The target is a Roadblock/LAMTOR2 domain-containing protein from Nevskiaceae.

Target sequence: MSNPTDHLRQAALQRLLTQLPTLRGAVLARTDGFAVASASQHDFSASRLSAMASSMLALGQATLGELALGDCGSVLVEGRQGKVLLIEVPHPDQPLVLALVGSDDTVTGALLWAARQCVQQLTL

Starting nanobody, numbered sequentially: QLQLVESGGGLVQAGGSLRLSCTASGSFVRGGWFRQGPGKEREFVAVIRADTGRTYYVDSVKGRFTISRDNAKNTLYLQMNSLKSEDTAVYYCAALPDLSTDDWYWGKGTRVTVSS

In silico complex, binder last:
């Protein structure tokens, strides 16, 4: 019988795809790089993204800490063909990282809003 | 070991209402309802945090179903309104006794049949 936590995680990621039609995919990963859930419109490497995501978020946190700008909320990496948003998901034992991959026409504000709603759903 | 017993299932006409109950043998920090329709995989329906009452629903039931709990009775409820034929399923309650693990416990299920 599937774990209810896994069902909830998968449902939350599928909702992101519905809310953001231009989203290529989303991954929920542990800080050690293991993907615990993913959803995508097309194949993409959830494992490679998971491995990079925790390091990039940790660097964002360190940067903000050095500048006394508070806790890191998110990291946005913007390229010519799309963007990646990384956001921390609180967890009692081990924080997770949510990574969203959008196209160049994914609106950044919509991406941030949908990601924050997803984090609220994932932290139930 | 947490024991869960669902009740309240039955046959109901489309547009009707039904209330499911799930009594746990002890306290829990998270409670939820899942369902499995004929020939389908088990799917998430609703979850509630026992301490805050915060809820989350699958989109197909939003506005029609309400999850609630009575912490004193260790009981979960699912109020199902405006029922549709696609709501026909075996409904399972699930509960998480503490946050140190993801070890949820399941009930045996209660059948809901929605006739047109």
């Amino acid at each position: 019988m599937s774990n209810p936590t896994d069902h909830l995680r998968q449902a939350a990621l599928q909702r992101l795809l519905t809310q953001l039609p231009t989203l290529r995919g989303a991954v929920l990963a542990r800080t050690d790089g293991f993907a615990v859930a993913s959803a995508s419109q097309h194949d993409f490497s959830a494992s490679r993204l998971s491995a990079m995501a925790s390091s990039m978020l940790a660097l964002g946190q360190a940067t903000l800490g050095e500048l006394a700008l508070g806790d890191c909320g998110s990291v946005l990496v913007e390229g010519r063909q799309g963007k990646v948003l990384l956001i921390e998901v609180p967890h009692p034992d081990q924080p997770l990282v949510l990574a969203l991959v959008g196209s160049d026409d994914t609106v950044t504000g919509a991406l941030l809003w949908a990601a924050r709603q997803c984090v609220q759903q994932l932290t139930l | 070991q947490l024991q869960l017993v669902e009740s309240g299932g039955g046959l109901v006409q489309a547009g009707g209402s039904l209330r499911l109950s799930c009594t746990a043998s002890g306290s829990f920090v998270r409670g939820g309802w899942f369902r499995q329709g004929p020939g389908k995989e088990r799917e998430f329906v609703a979850v509630i945090r026992a301490d805050t009452g915060r809820t989350y629903y699958v989109d197909s039931v939003k506005g029609r179903f309400t999850i609630s709990r009575d912490n004193a009775k260790n009981t979960l409820y699912l109020q199902m309104n405006s029922l549709k034929s696609e709501d026909t399923a075996v409904y399972y309650c699930a509960a998480l006794p503490d946050l140190s693990t993801d070890d949820w416990y399941w009930g045996k299920g209660t059948r809901v049949t929605v006739s047109s």

All structures and binding changes here are computed predictions, not laboratory measurements.

If the binder's p.Arg30Tyr variant were made, would it lose grip on the target?

Result: Yes, its grip is predicted to loosen. Arg30 lies against target Leu124 and hydrogen-bonds to its backbone. With tyrosine, the binder has no reliable placement, so losing that bond is only a possible cause.

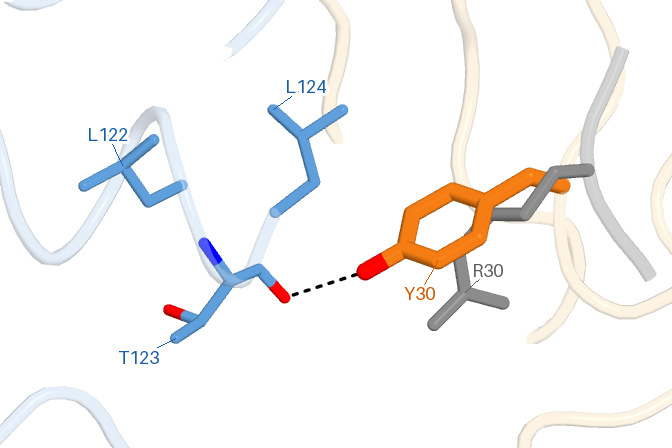
The p.Arg30Tyr replacement near target Thr123 and Leu124, with the old side chain gray, the new one orange and target residues blue. These views use one predicted model apiece and draw its polar contacts as dashes; the text follows the consensus of the predictions, so the two can differ.

Is p.Trp104Phe an upgrade?

Result: No, a predicted downgrade. Binder Trp104 rests on target Pro4 and hydrogen-bonds to target Thr5. Phenylalanine lacks the ring NH for such a bond, which may matter, though this design's pose is uncertain.

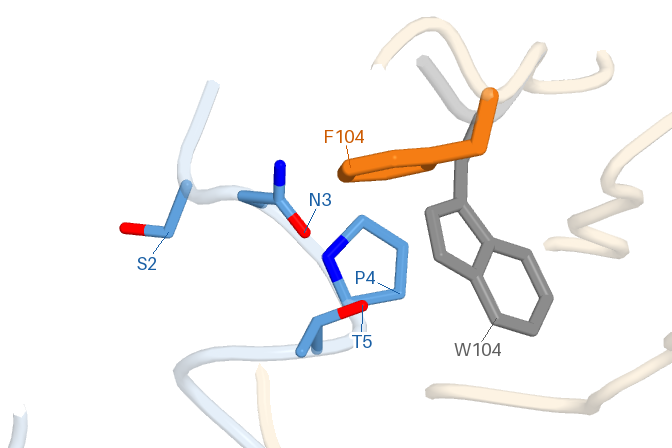
The p.Trp104Phe variant laid onto the baseline pose, beside target Pro4 and Thr5.

Where does the p.Arg49Ser design stand relative to the baseline?

Result: About level in predicted binding, so the baseline stays. Arginine sits against target Leu124, while serine only grazes it, suggesting that this contact contributes little here.

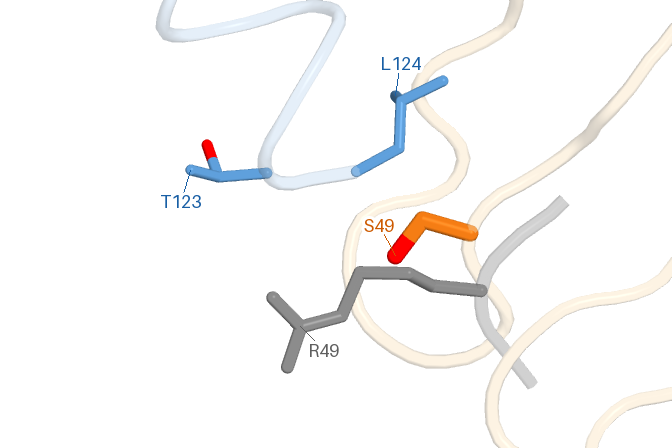
The p.Arg49Ser replacement beside target Thr123 and Leu124.

Should I worry that p.Leu99Phe might wreck binding?

Result: No, it seems to leave predicted binding alone. Leucine skims target Pro92 and Asp93. The larger phenylalanine settles against Pro92 without evident benefit and is not carried forward.

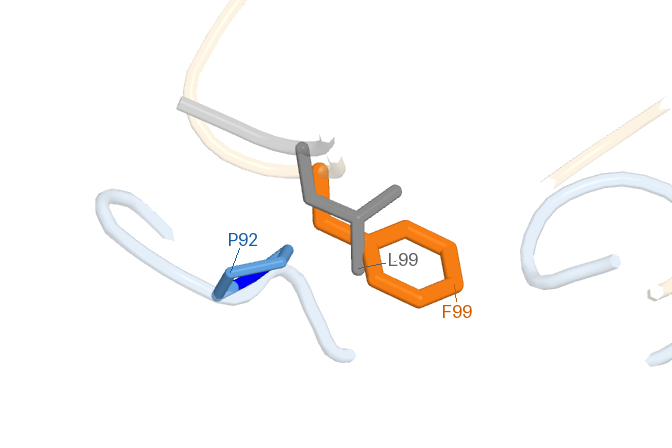
The p.Leu99Phe replacement beside target Pro92.

Would you keep the p.Leu99Glu/p.Trp104Tyr design or drop it?

Result: Drop it; predicted binding suffers. In the baseline, Leu99 hardly meets the target, whereas Trp104 engages target Pro4 and Thr5. Losing tryptophan is the likelier cause, but the replacements come together and the new pose is unreliable.

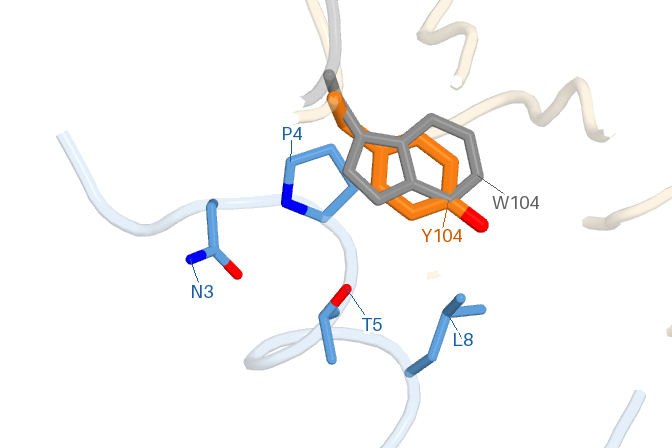
The p.Trp104Tyr replacement near target Pro4, Thr5 and Leu8.

If the p.Tyr56Phe variant were made, would it lose grip on the target?

Result: No, its grip is predicted to tighten greatly, and it becomes the baseline. Tyrosine contacts target Arg15, Gln121 and Leu124, hydrogen-bonding to the first two. Phenylalanine gives up those bonds but touches all three and adds target Leu8, Ala11 and Ala12. Removing the hydroxyl apparently lets the ring settle onto this nonpolar helical patch. Binder Asp102 also gains a hydrogen bond to target Thr5.

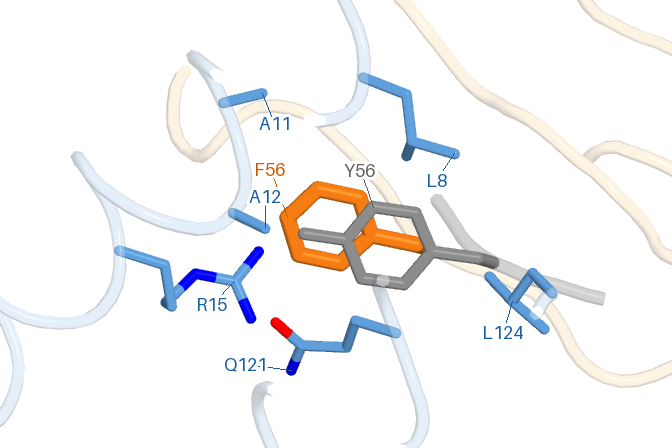
The p.Tyr56Phe replacement among target Leu8, Ala11, Ala12, Arg15, Gln121 and Leu124.

Is p.Arg30Lys/p.Ala94Val an upgrade?

Result: Yes, a predicted upgrade, and both replacements join the baseline. Lysine keeps arginine's hydrogen bond to the target Leu124 backbone, though not its packing. Valine presses on target Pro4, which alanine scarcely reaches. The added nonpolar contact may help, but neither replacement can be credited alone.

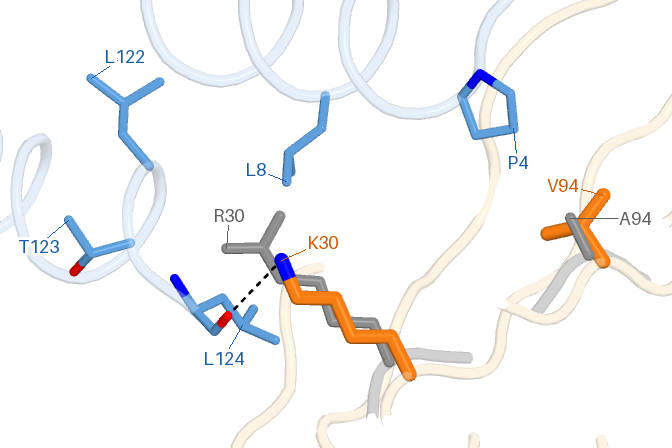
The p.Arg30Lys/p.Ala94Val replacements with target Pro4, Leu8 and Leu124.

Where does the p.Arg54Met/p.Trp104Val design stand relative to the baseline?

Result: Far behind in predicted binding. Binder Arg54 hydrogen-bonds to the backbone of target Gln120, and binder Trp104 to target Thr5. Neither new side chain can donate such a bond, but without a dependable pose that explanation is tentative.

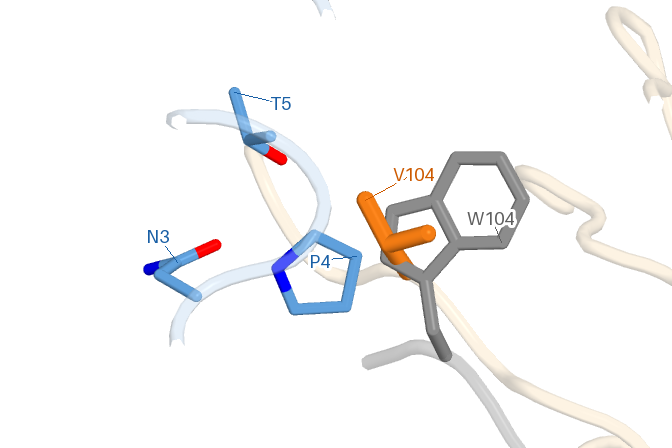
The p.Trp104Val replacement beside target Asn3, Pro4 and Thr5.

Should I worry that p.Val47Met might wreck binding?

Result: No, it is expected to enhance binding, and it enters the baseline. Methionine keeps valine's contacts with target Leu8 and Leu124 and also reaches Pro4, probably because it is longer and flexible. Binder Phe44 now meets target His7, and binder Arg54 bonds to the target Thr123 backbone, although binder Asp102 loses its packing against target Thr5.

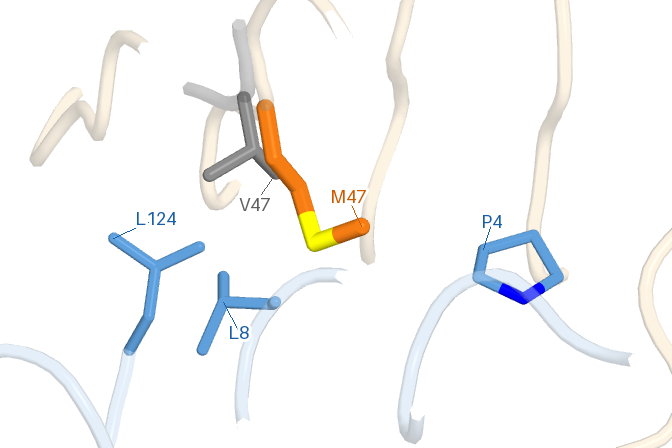
The p.Val47Met replacement among target Pro4, Leu8 and Leu124.

Would you keep the p.Met47Tyr design or drop it?

Result: Drop it; predicted binding suffers badly. Tyrosine still touches target Leu8 and Leu124, even bonding to the latter's backbone, but loses Pro4. The contacts just gained by binder Phe44 and Arg54 disappear too. A rigid ring seems to fit this space poorly.

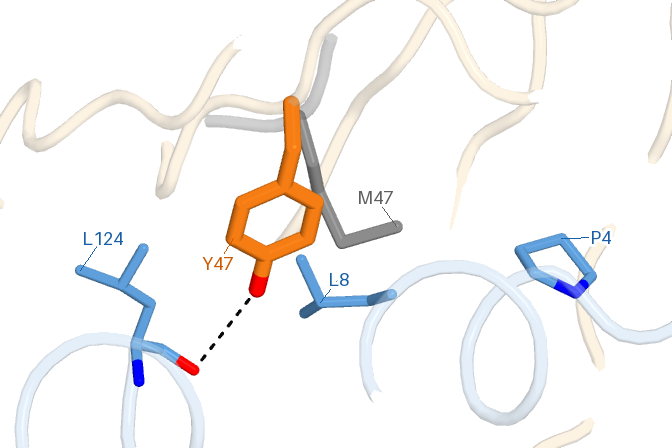
The p.Met47Tyr replacement among target Pro4, Leu8 and Leu124.

If the p.Arg54Tyr variant were made, would it lose grip on the target?

Result: Yes, its modelled grip loosens. Arginine hydrogen-bonds to the backbone of target Gln120 and Thr123 and leans on Leu124. Tyrosine merely brushes Leu124, and binder Phe44 loses target His7. Arginine's reach and multiple donors probably suit the carbonyls at this helix end.

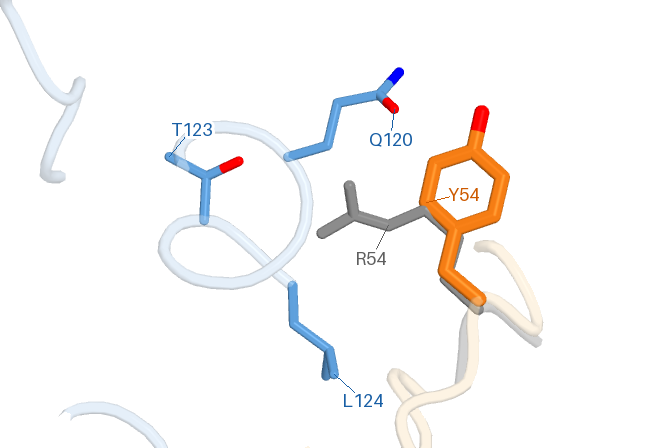
The p.Arg54Tyr replacement beside target Gln120, Thr123 and Leu124.

Is p.Arg54Ser/p.Trp104Gly an upgrade?

Result: No, a large predicted downgrade. Serine loses the bonds to target Gln120 and Thr123, while glycine loses the bond to target Thr5 and most contact with Pro4. Binder Arg49 also loses its bond to target Leu124. Binder Asp102 rearranges, gaining a salt bridge with target Arg9, but this evidently does not compensate.

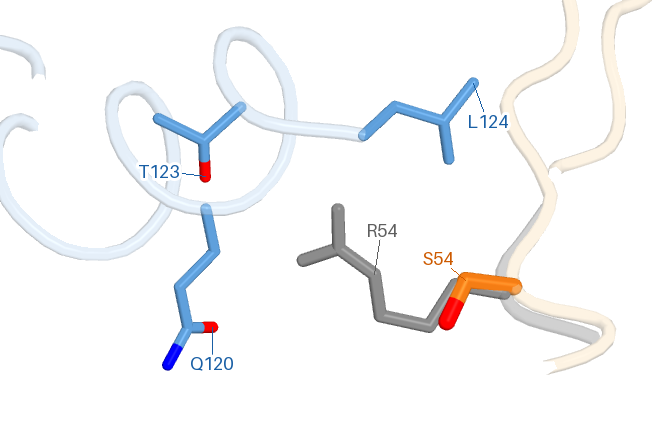
The p.Arg54Ser replacement beside target Gln120, Thr123 and Leu124.

Where does the p.Lys30Tyr/p.Phe56Tyr design stand relative to the baseline?

Result: Far behind in predicted binding. The pose shifts, and binder Tyr30 meets target Leu8 and bonds to the backbone of Gln121 instead of Leu124. Binder Tyr56 also bonds to target Gln121 but loses Ala12 and Arg15. Binder Phe44 and Met47 shed nonpolar contacts as well, so the cost may be spread across the interface.

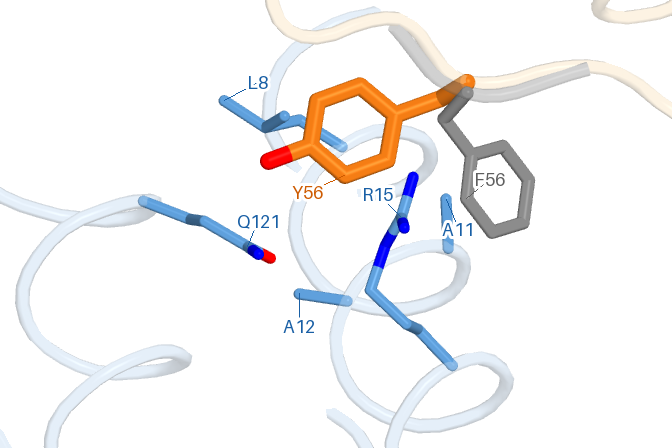
The p.Phe56Tyr replacement near target Leu8, Ala11 and Gln121, with the old binder laid onto the new pose.

Should I worry that p.Met47Val/p.Phe56Tyr might wreck binding?

Result: Yes, binding is predicted to worsen sharply. Valine loses target Pro4 and Leu8, keeping only Leu124. Tyrosine regains hydrogen bonds to target Arg15 and Gln121 but leaves Leu8, Ala11 and Ala12. Undoing these two earlier gains suggests that the polar bonds cannot substitute for nonpolar packing.

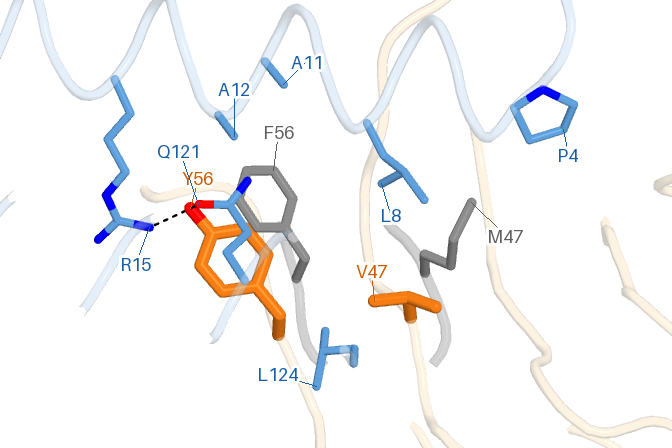
The p.Met47Val/p.Phe56Tyr replacements with target Pro4, Leu8, Arg15, Gln121 and Leu124.

Would you keep the p.Trp104Ser design or drop it?

Result: Drop it; predicted binding suffers. Serine still contacts target Pro4, now joined by binder Leu96, but the hydrogen bonds from binder positions 104 and 102 to target Thr5 vanish. Covering the proline alone appears insufficient.

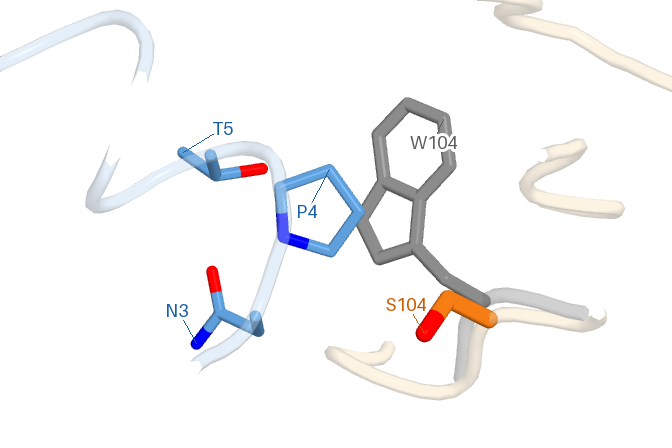
The p.Trp104Ser replacement beside target Asn3, Pro4 and Thr5.

If the p.Phe56Ile variant were made, would it lose grip on the target?

Result: Yes, its grip is predicted to loosen greatly. Isoleucine touches target Leu8, Gln121 and Leu124 but misses Ala11, Ala12 and Arg15, which phenylalanine covers. Binder Phe44 and Met47 also lose contacts. Shape apparently matters here as well as hydrophobicity.

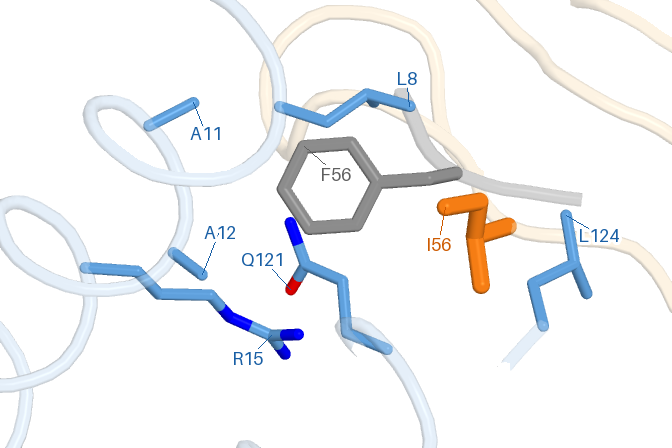
The p.Phe56Ile replacement among target Leu8, Ala11, Ala12, Arg15 and Gln121.

Is p.Phe56Val an upgrade?

Result: No, a large predicted downgrade. Valine reaches only target Gln121 and Leu124. Again binder Phe44 loses target His7 and Ala11, and binder Met47 loses target Pro4. This side chain seems too short to span the two helices as phenylalanine does.

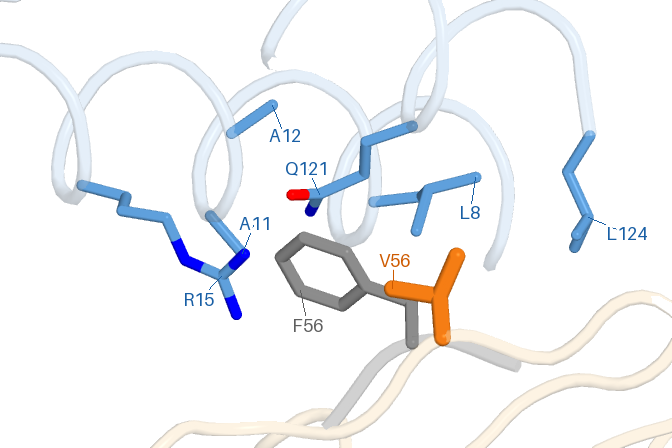
The p.Phe56Val replacement among target Leu8, Ala11, Ala12, Gln121 and Leu124.

The best design overall carries p.Arg30Lys/p.Val47Met/p.Tyr56Phe/p.Ala94Val. It is predicted to bind far better than the starting nanobody, with a confidently modelled interface.

Final sequence: QLQLVESGGGLVQAGGSLRLSCTASGSFVKGGWFRQGPGKEREFVAMIRADTGRTFYVDSVKGRFTISRDNAKNTLYLQMNSLKSEDTAVYYCVALPDLSTDDWYWGKGTRVTVSS

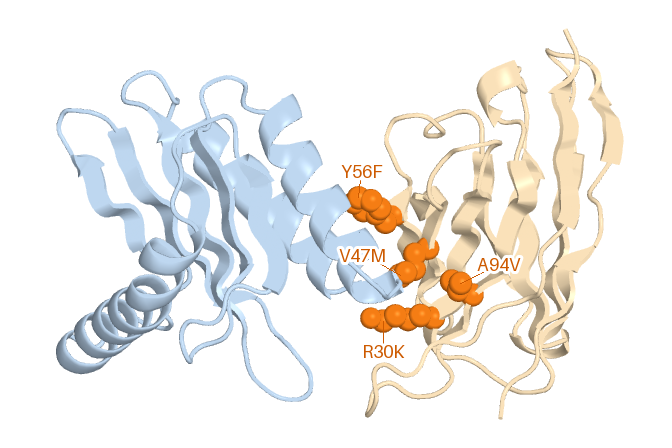
The whole final complex, with the target pale blue, the binder pale orange and side chains that differ from the start as orange spheres.

For this target, the predictions favor a nonpolar binder surface over Pro4, Leu8, Ala11, Ala12 and Leu124. On the binder, that means a hydroxyl-free aromatic ring at 56 and a flexible methionine at 47, with Phe34, Phe44, Val94 and Trp106 supplying further packing.

Around this core they favor hydrogen-bond donors: binder Trp104 for target Thr5, and long basic side chains, binder Arg54 and Lys30, for the target backbone at Gln120, Thr123 and Leu124. Lys30 and Val94 are supported only as a pair, and the single replacements at binder positions 49 and 99 make little difference. The predictions argue against tyrosine at binder positions 30, 47, 54 or 56, short branched side chains at 56, and smaller substitutes for Trp104.